The target was a bacterial acetyltransferase, possibly one domain of a larger protein. Its site was a set of strands and adjoining loops, where aromatic and aliphatic side chains lay beside several basic ones.

Target sequence: MMKDLTIRPANDSDIEEIAQLFYDTVQNISNDDYSKEQINDWSSSYNNTDKWKERIDSQYFIVAEYKEQIVGFSSLAPDGYLDFMYVHKDCQRLGIARRLLEAIEKKAVLQNNHFIYSDVSITARPFFELCGYRVKKQQSRKSNNSYLTNFRMVKLLQTI

Starting 64-residue minibinder: LIEVDEDDVDFDMEALAEELANSESNFLEVPAIAKDGNPVVVAVKRILDRETGEYEYFAIVYYA

Backbone model:
């Protein structure tokens, strides 16, 4: 399984597949964590092609590819903001998120970020805690017609 | 890195945030002494919250 997985930079031709993976993954989130209205609001921006292009152009944006299918993606802004971390619903718990995060953290060291910080969903929080991130605060962010709870989480990177 | 609880270190967060606000950097580290007597480093980062337009500051403390 894992030896056929590759991590590579995203490009513009990946946008439709990334957007669909984002939508499908969010729609699969447990209603124990978020209501259907919250999930619909969260996923509503998936078809904004200009957003995806801007993020690919401005961030270290990577995809995890297995047998020519994108099964996950992640991104890091120049200042150390981890913007996206998504893994296909049928491929979770296979180490893909950890592989993506390792690449993100390596890039953050190379670009002299001192902290990685991210706004982490209720659903993703346990994964980030296992990877050494800690909660600094709980937030409620407006998204169209609803408010979504997330957590500002940080990890200090080793300097040099 | 071995992190130290912020409550176990006496440092002036407002002073550090002001120092960052007056600088061209979004990050600083300063030495300090933990309540257990051991040397530590206080690392502070500033970010801009695009939704509020306000700066946010957070710190991690670790043993030197």
């Amino acid at each position: 399984m894992m030896k056929d997985l590759t991590i590579r930079p995203a490009n513009d031709s990946d946008i439709e597949e990334i957007a669909q993976l984002f939508y499908d993954t969010v729609q699969n989130i447990s209603n124990d964590d978020y209501s259907k209205e919250q999930i619909n609001d969260w996923s509503s921006s998936y078809n904004n092609t200009d957003k995806w292009k801007e993020r690919i152009d401005s961030q270290y944006f990577i995809v995890a590819e297995y047998k020519e299918q994108i099964v996950g993606f992640s991104s890091l802004a120049p200042d150390g903001y981890l913007d996206f971390m998504y893994v296909h619903k049928d491929c979770q718990r296979l180490g893909i998120a950890r592989r993506l995060l390792e690449a993100i953290e390596k890039k953050a060291v190379l670009q002299n970020n001192h902290f990685i910080y991210s706004d982490v969903s209720i659903t993703a929080r346990p994964f980030f805690e296992l990877c050494g991130y800690r909660v600094k605060k709980q937030q409620s962010r407006k998204s169209n017609n609803s408010y979504l709870t997330n957590f500002r989480m940080v990890k200090l990177l080793q300097t040099i | 890195l071995i992190e130290v609880d912020e409550d176990d270190v006496d440092f002036d967060m407002e002073a550090l945030a002001e120092e960052l606000a007056n600088s061209e950097s979004n990050f600083l580290e300063v030495p300090a002494i933990a309540k257990d007597g051991n040397p530590v480093v206080v690392a502070v980062k500033r970010i801009l919250d695009r939704e509020t337009g306000e700066y946010e500051y957070f710190a991690i403390v670790y043993y030197a």

Every structure and binding outcome here came from computation, not experiment.

In the starting design, which was the first reference, binder Phe27, Ala43, Lys45, Ile47, Phe58, Ile60 and Tyr62 covered a patch formed by target Phe115, Tyr117, Val154 and Leu156. Acidic binder loops paired with target Arg134, Lys136, Lys137, Arg141 and Arg152. Each mutant was built on the reference, the best design up to that point, and compared with it.

The first mutant changed isoleucine 47 to proline, and predicted binding was weaker. This loop residue had rested on target Tyr117. The mutant could not be placed reliably on the target, so its contacts offered no explanation.

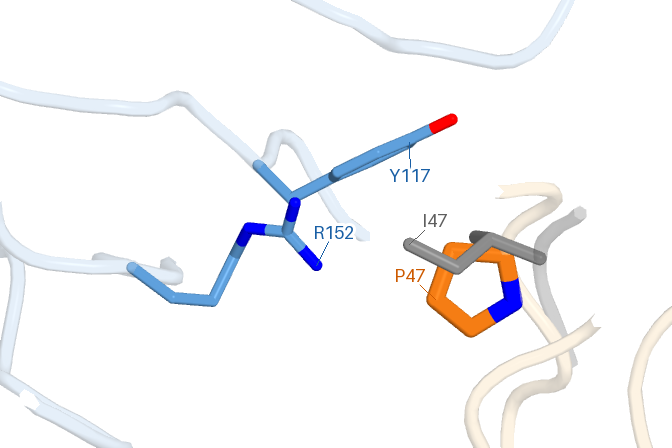
Isoleucine 47 to proline, overlaid on the reference pose near target Tyr117 and Arg152, with the old side chain gray, the new one orange and target residues blue. Only one of the repeated predictions is pictured each time, with dashes for its possible hydrogen bonds; only those that persist from model to model count as bonds in the text.

Changing arginine 46 to lysine was predicted to be neutral. Neither side chain made lasting contact with the target from this loop position, and the charge was conserved.

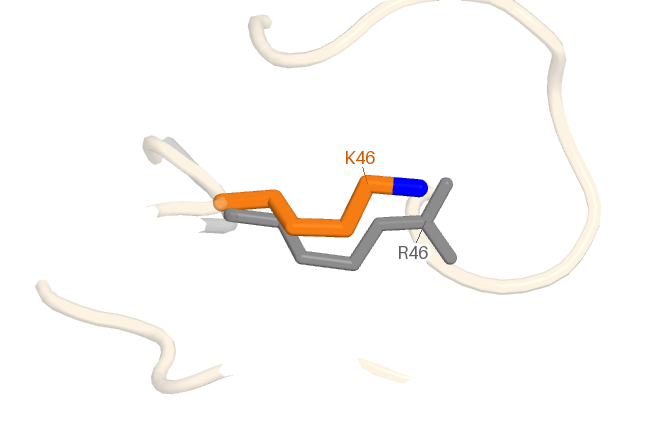
Arginine 46 to lysine, with no target residue near enough to draw.

With tyrosine 62 to histidine, in the binder's third strand, predicted binding was unchanged. Both rings lay against target Leu156, suggesting that a smaller aromatic could serve.

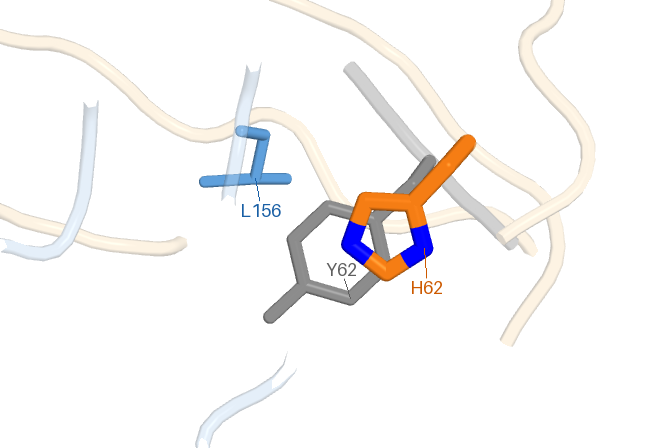
Tyrosine 62 to histidine, beside target Leu156.

The loop edit glutamate 56 to aspartate was computed to be favorable. The shorter acid kept the salt bridges to target Lys137 and Arg152, while binder Asp49 gained one to Arg152 and binder Lys45 left target Tyr117. Tighter charge pairing around Arg152 may have helped in this setting. This mutant became the reference.

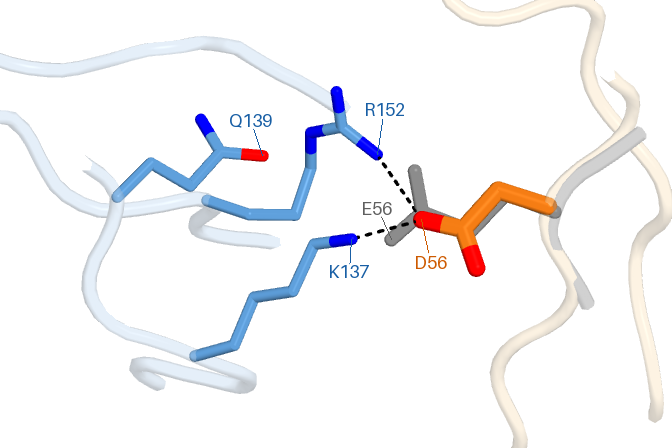
Glutamate 56 to aspartate, with target Lys137, Gln139 and Arg152.

Predicted binding was reduced by tyrosine 62 to leucine. Leucine still touched target Leu156, and binder Glu29 gained contact with target Thr159, so the contacts did not explain the loss. Since histidine had been tolerated, a flat ring may have suited this position better than a branched chain.

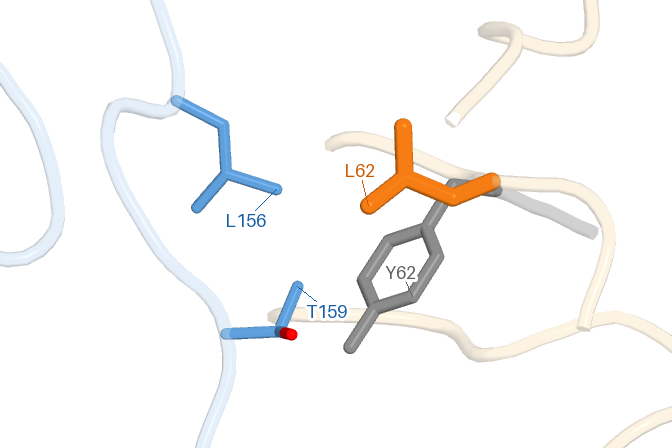
Tyrosine 62 to leucine, near target Leu156 and Thr159.

Changing lysine 45 to valine, in the second strand, made predicted binding much stronger. Both residues lay on target Phe115, but valine offered a compact, uncharged surface and favors strand geometry, which probably suited the aromatic patch. Binder Asn26 and Ile47 also reached Phe115, and Ile47 met target Arg152. The gain came even though binder Ala43 left Phe115 and binder Asp49 and Asp56 lost their salt bridges to Arg152. Val45 was carried forward.

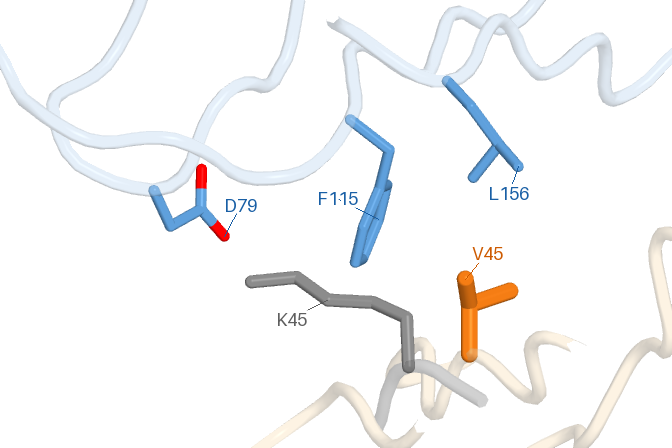
Lysine 45 to valine, with target Asp79, Phe115 and Leu156.

Together, alanine 59 to leucine and isoleucine 60 to methionine were predicted to be deleterious. In the third strand, residue 59 kept its backbone hydrogen bond to target Lys136. Met60 retained isoleucine's contacts with target Lys136, Val154 and Leu156 and added Arg134. The extra bulk may have fitted poorly, but neither edit could be blamed alone.

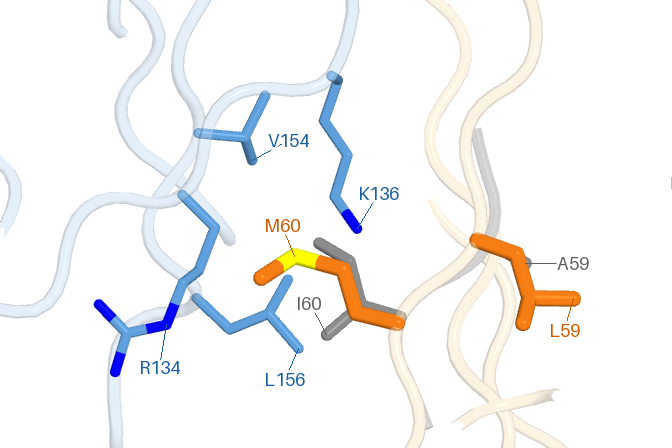
Alanine 59 to leucine and isoleucine 60 to methionine, with target Arg134, Lys136, Val154 and Leu156.

The pairing of phenylalanine 27 to leucine with phenylalanine 58 to histidine left predicted binding unchanged. In the first strand, Leu27 kept target His114 but lost Phe115. In the third, His58 stayed against target Lys136 and Lys137 and hydrogen-bonded to Arg152, where phenylalanine had only packed. Binder Asp56 regained its salt bridge to Arg152, while binder Leu48 lost a backbone hydrogen bond to it. Gains and losses may have cancelled.

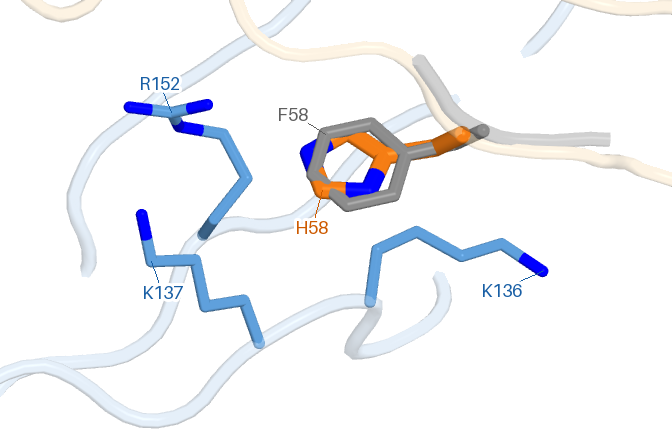
Phenylalanine 58 to histidine, with target Lys136, Lys137 and Arg152.

When isoleucine 47 to proline was combined with aspartate 56 to glutamate, predicted binding was improved. Pro47 stayed on target Phe115 and Tyr117 but gave up Arg152. Glu56 bridged both Lys137 and Arg152, where aspartate had reached only Lys137, and the backbone of binder Leu48 gained a hydrogen bond to Tyr117. The individual contributions were unresolved. However, this sequence differed from the first mutant only by Val45, suggesting that the proline's fit depended on that neighbor. It became the reference.

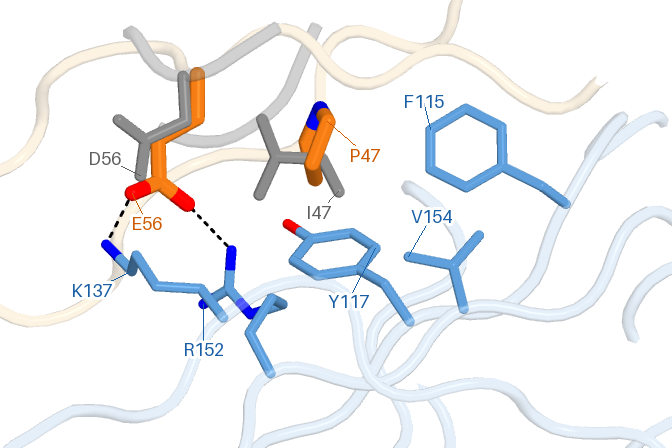
Isoleucine 47 to proline and aspartate 56 to glutamate, with target Phe115, Tyr117, Lys137, Arg152 and Val154.

Changing glutamate 56 to tryptophan was computed to be unfavorable. The ring lay against target Lys137, Gln139 and Arg152, but the salt bridges from this position vanished, as did the one between binder Asp49 and Lys137. Packing apparently could not replace an acid between these basic residues.

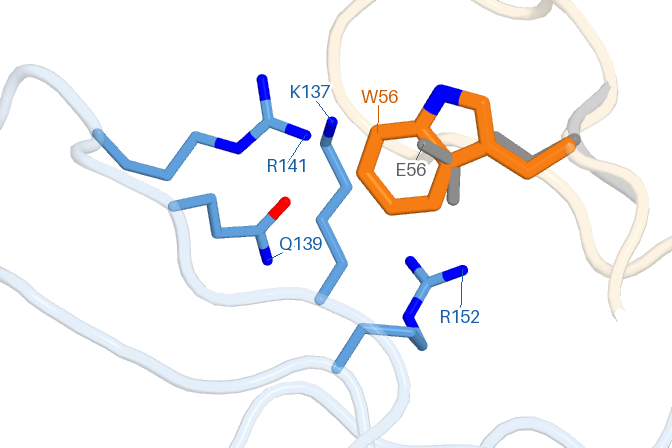
Glutamate 56 to tryptophan, with target Lys137, Gln139, Arg141 and Arg152.

Predicted binding was unchanged by alanine 59 to proline. The backbone hydrogen bond to target Lys136 survived, presumably through the carbonyl oxygen, which proline retains. Binder Glu6 lost its salt bridge to Lys136 without evident cost.

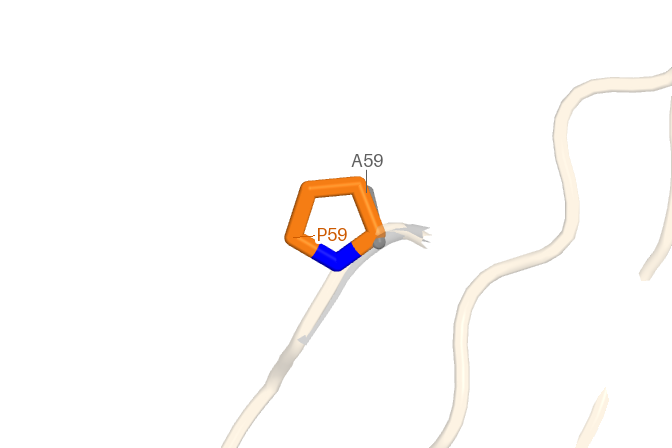
Alanine 59 to proline, with no target residue close enough to show.

At the binder's amino terminus, leucine 1 to asparagine was predicted to be neutral. Leucine had leaned on target Leu156, whereas asparagine only grazed Gln158, so this outlying hydrophobic contact seemed dispensable.

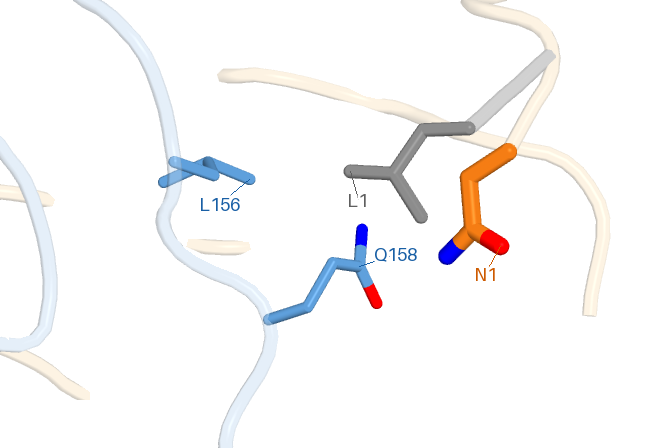
Leucine 1 to asparagine, near target Leu156 and Gln158.

For glutamate 51 to glutamine, predicted binding was also unchanged. The loop residue still lay along target Arg141 but lost its salt bridge, which, probably being exposed to water, appeared to add little.

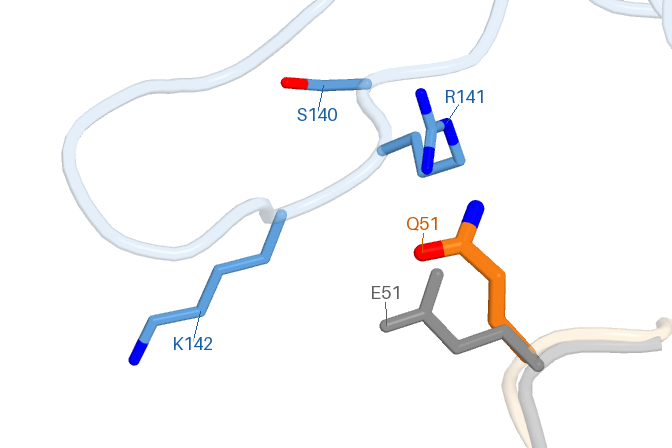
Glutamate 51 to glutamine, with target Ser140, Arg141 and Lys142.

With alanine 43 to isoleucine, predicted binding was weaker. This second-strand position touched target Leu156 before and after. The larger side chain found no new partner and may have crowded a close fit.

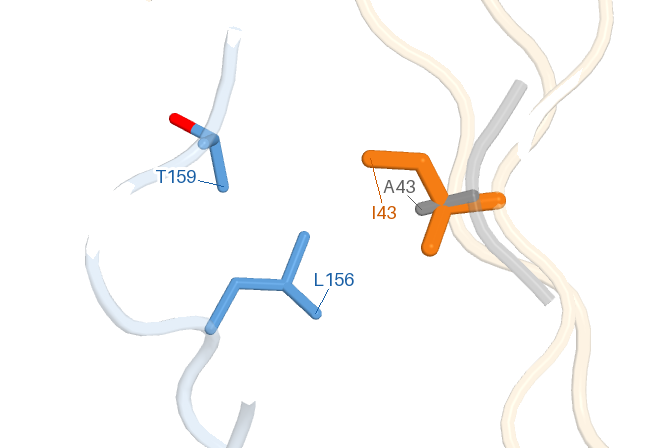
Alanine 43 to isoleucine, beside target Leu156 and Thr159.

The loop edit leucine 48 to methionine was predicted to be neutral. Its hydrogen bonds to target Tyr117 and Arg152 came from the backbone and persisted, which plausibly explained the tolerance. Binder Asp49 lost its salt bridge to target Lys137 with no apparent penalty.

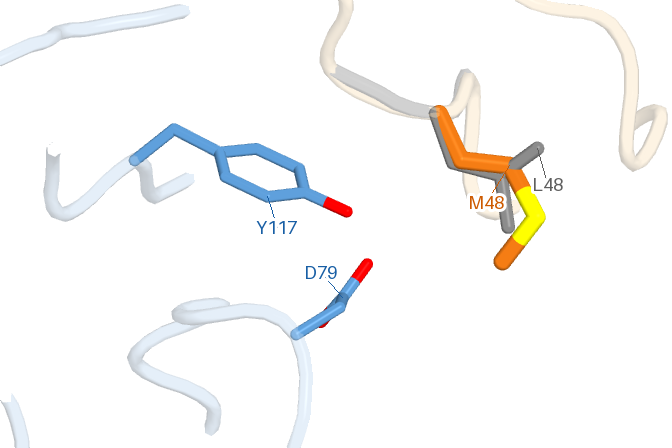
Leucine 48 to methionine, with target Asp79 and Tyr117.

Combining aspartate 49 to glutamate with glutamate 51 to valine made predicted binding much weaker. These loop residues had formed salt bridges to target Lys137 and Arg141, respectively, and the mutant had no dependable pose. Each bridge had been lost harmlessly before, so a disturbed loop shape was a likelier cause than either lost bridge, though the edits were not separated.

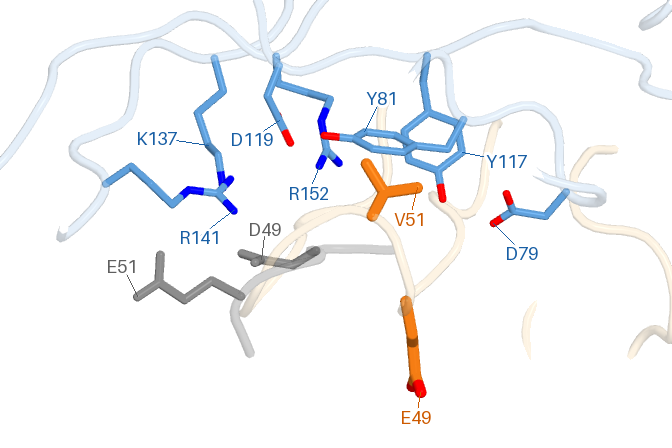
Aspartate 49 to glutamate and glutamate 51 to valine, overlaid on the reference pose near target Tyr117, Lys137, Arg141 and Arg152.

The combination of proline 47 to tryptophan and aspartate 49 to histidine was computed to be strongly unfavorable. Trp47 kept target Tyr117 but moved from Phe115 toward Arg152 and Val154. His49 lost the salt bridge to Lys137 and only brushed Gln139. Binder Leu48 lost its backbone hydrogen bonds to Tyr117 and Arg152, and binder Arg50 its salt bridge to target Asp79. The loop seemed to have been dislodged, by either edit or both.

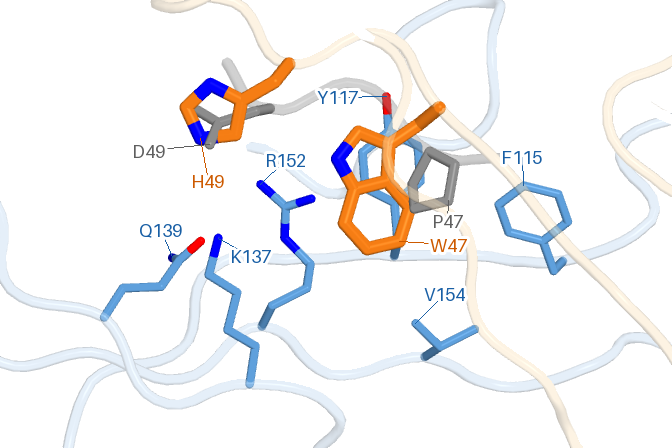
Proline 47 to tryptophan and aspartate 49 to histidine, with target Phe115, Tyr117, Lys137, Gln139, Arg152 and Val154.

Phenylalanine 27 to methionine together with isoleucine 60 to alanine left predicted binding unchanged. Met27 held target His114 but lost Phe115, and Ala60 held Leu156 but lost Val154. Binder Arg50 gained packing on target Tyr117, while binder Asp49 lost Lys137. Neither original side chain appeared essential.

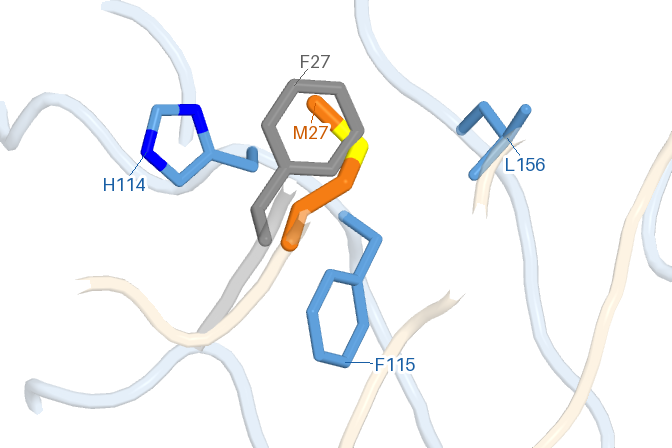
Phenylalanine 27 to methionine, with target His114, Phe115 and Leu156.

The best design overall was the ninth mutant, with a confidently modelled interface and much stronger predicted binding than the start. Because position 56 had returned to glutamate, it differed only by lysine 45 to valine and isoleucine 47 to proline.

Final sequence: LIEVDEDDVDFDMEALAEELANSESNFLEVPAIAKDGNPVVVAVVRPLDRETGEYEYFAIVYYA

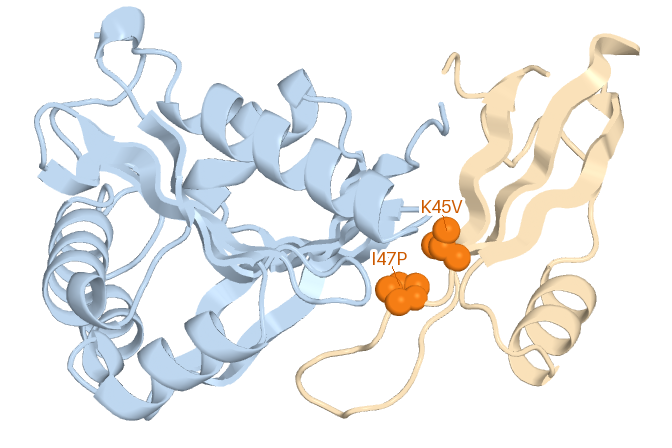
The final complex, with the target pale blue, the binder pale orange and the side chains that differ from the start as orange spheres.

Overall, the predictions favored compact, nonpolar cover for target Phe115 and Tyr117. Binder Val45 gave the largest gain from a single edit, and Pro47 was accommodated alongside it but not alongside lysine. Against target Leu156, they favored a small residue at binder position 43 and an aromatic ring at 62. Target Lys137 and Arg152 called for an acid at binder position 56, with the better length apparently depending on its neighbors.

The predictions also favored preserving the binder loop in which the Leu48 backbone bonded to target Tyr117 and Arg152 and Arg50 paired with target Asp79. Both large losses included an edit of binder Asp49, making it prudent to keep, although it was never edited alone. Binder positions 1, 27, 46, 48, 51, 58, 59 and 60 each tolerated some substitution. The changes to avoid were isoleucine at 43, leucine at 62, tryptophan at 56, added bulk at 59 and 60 together, and paired edits that replaced Asp49.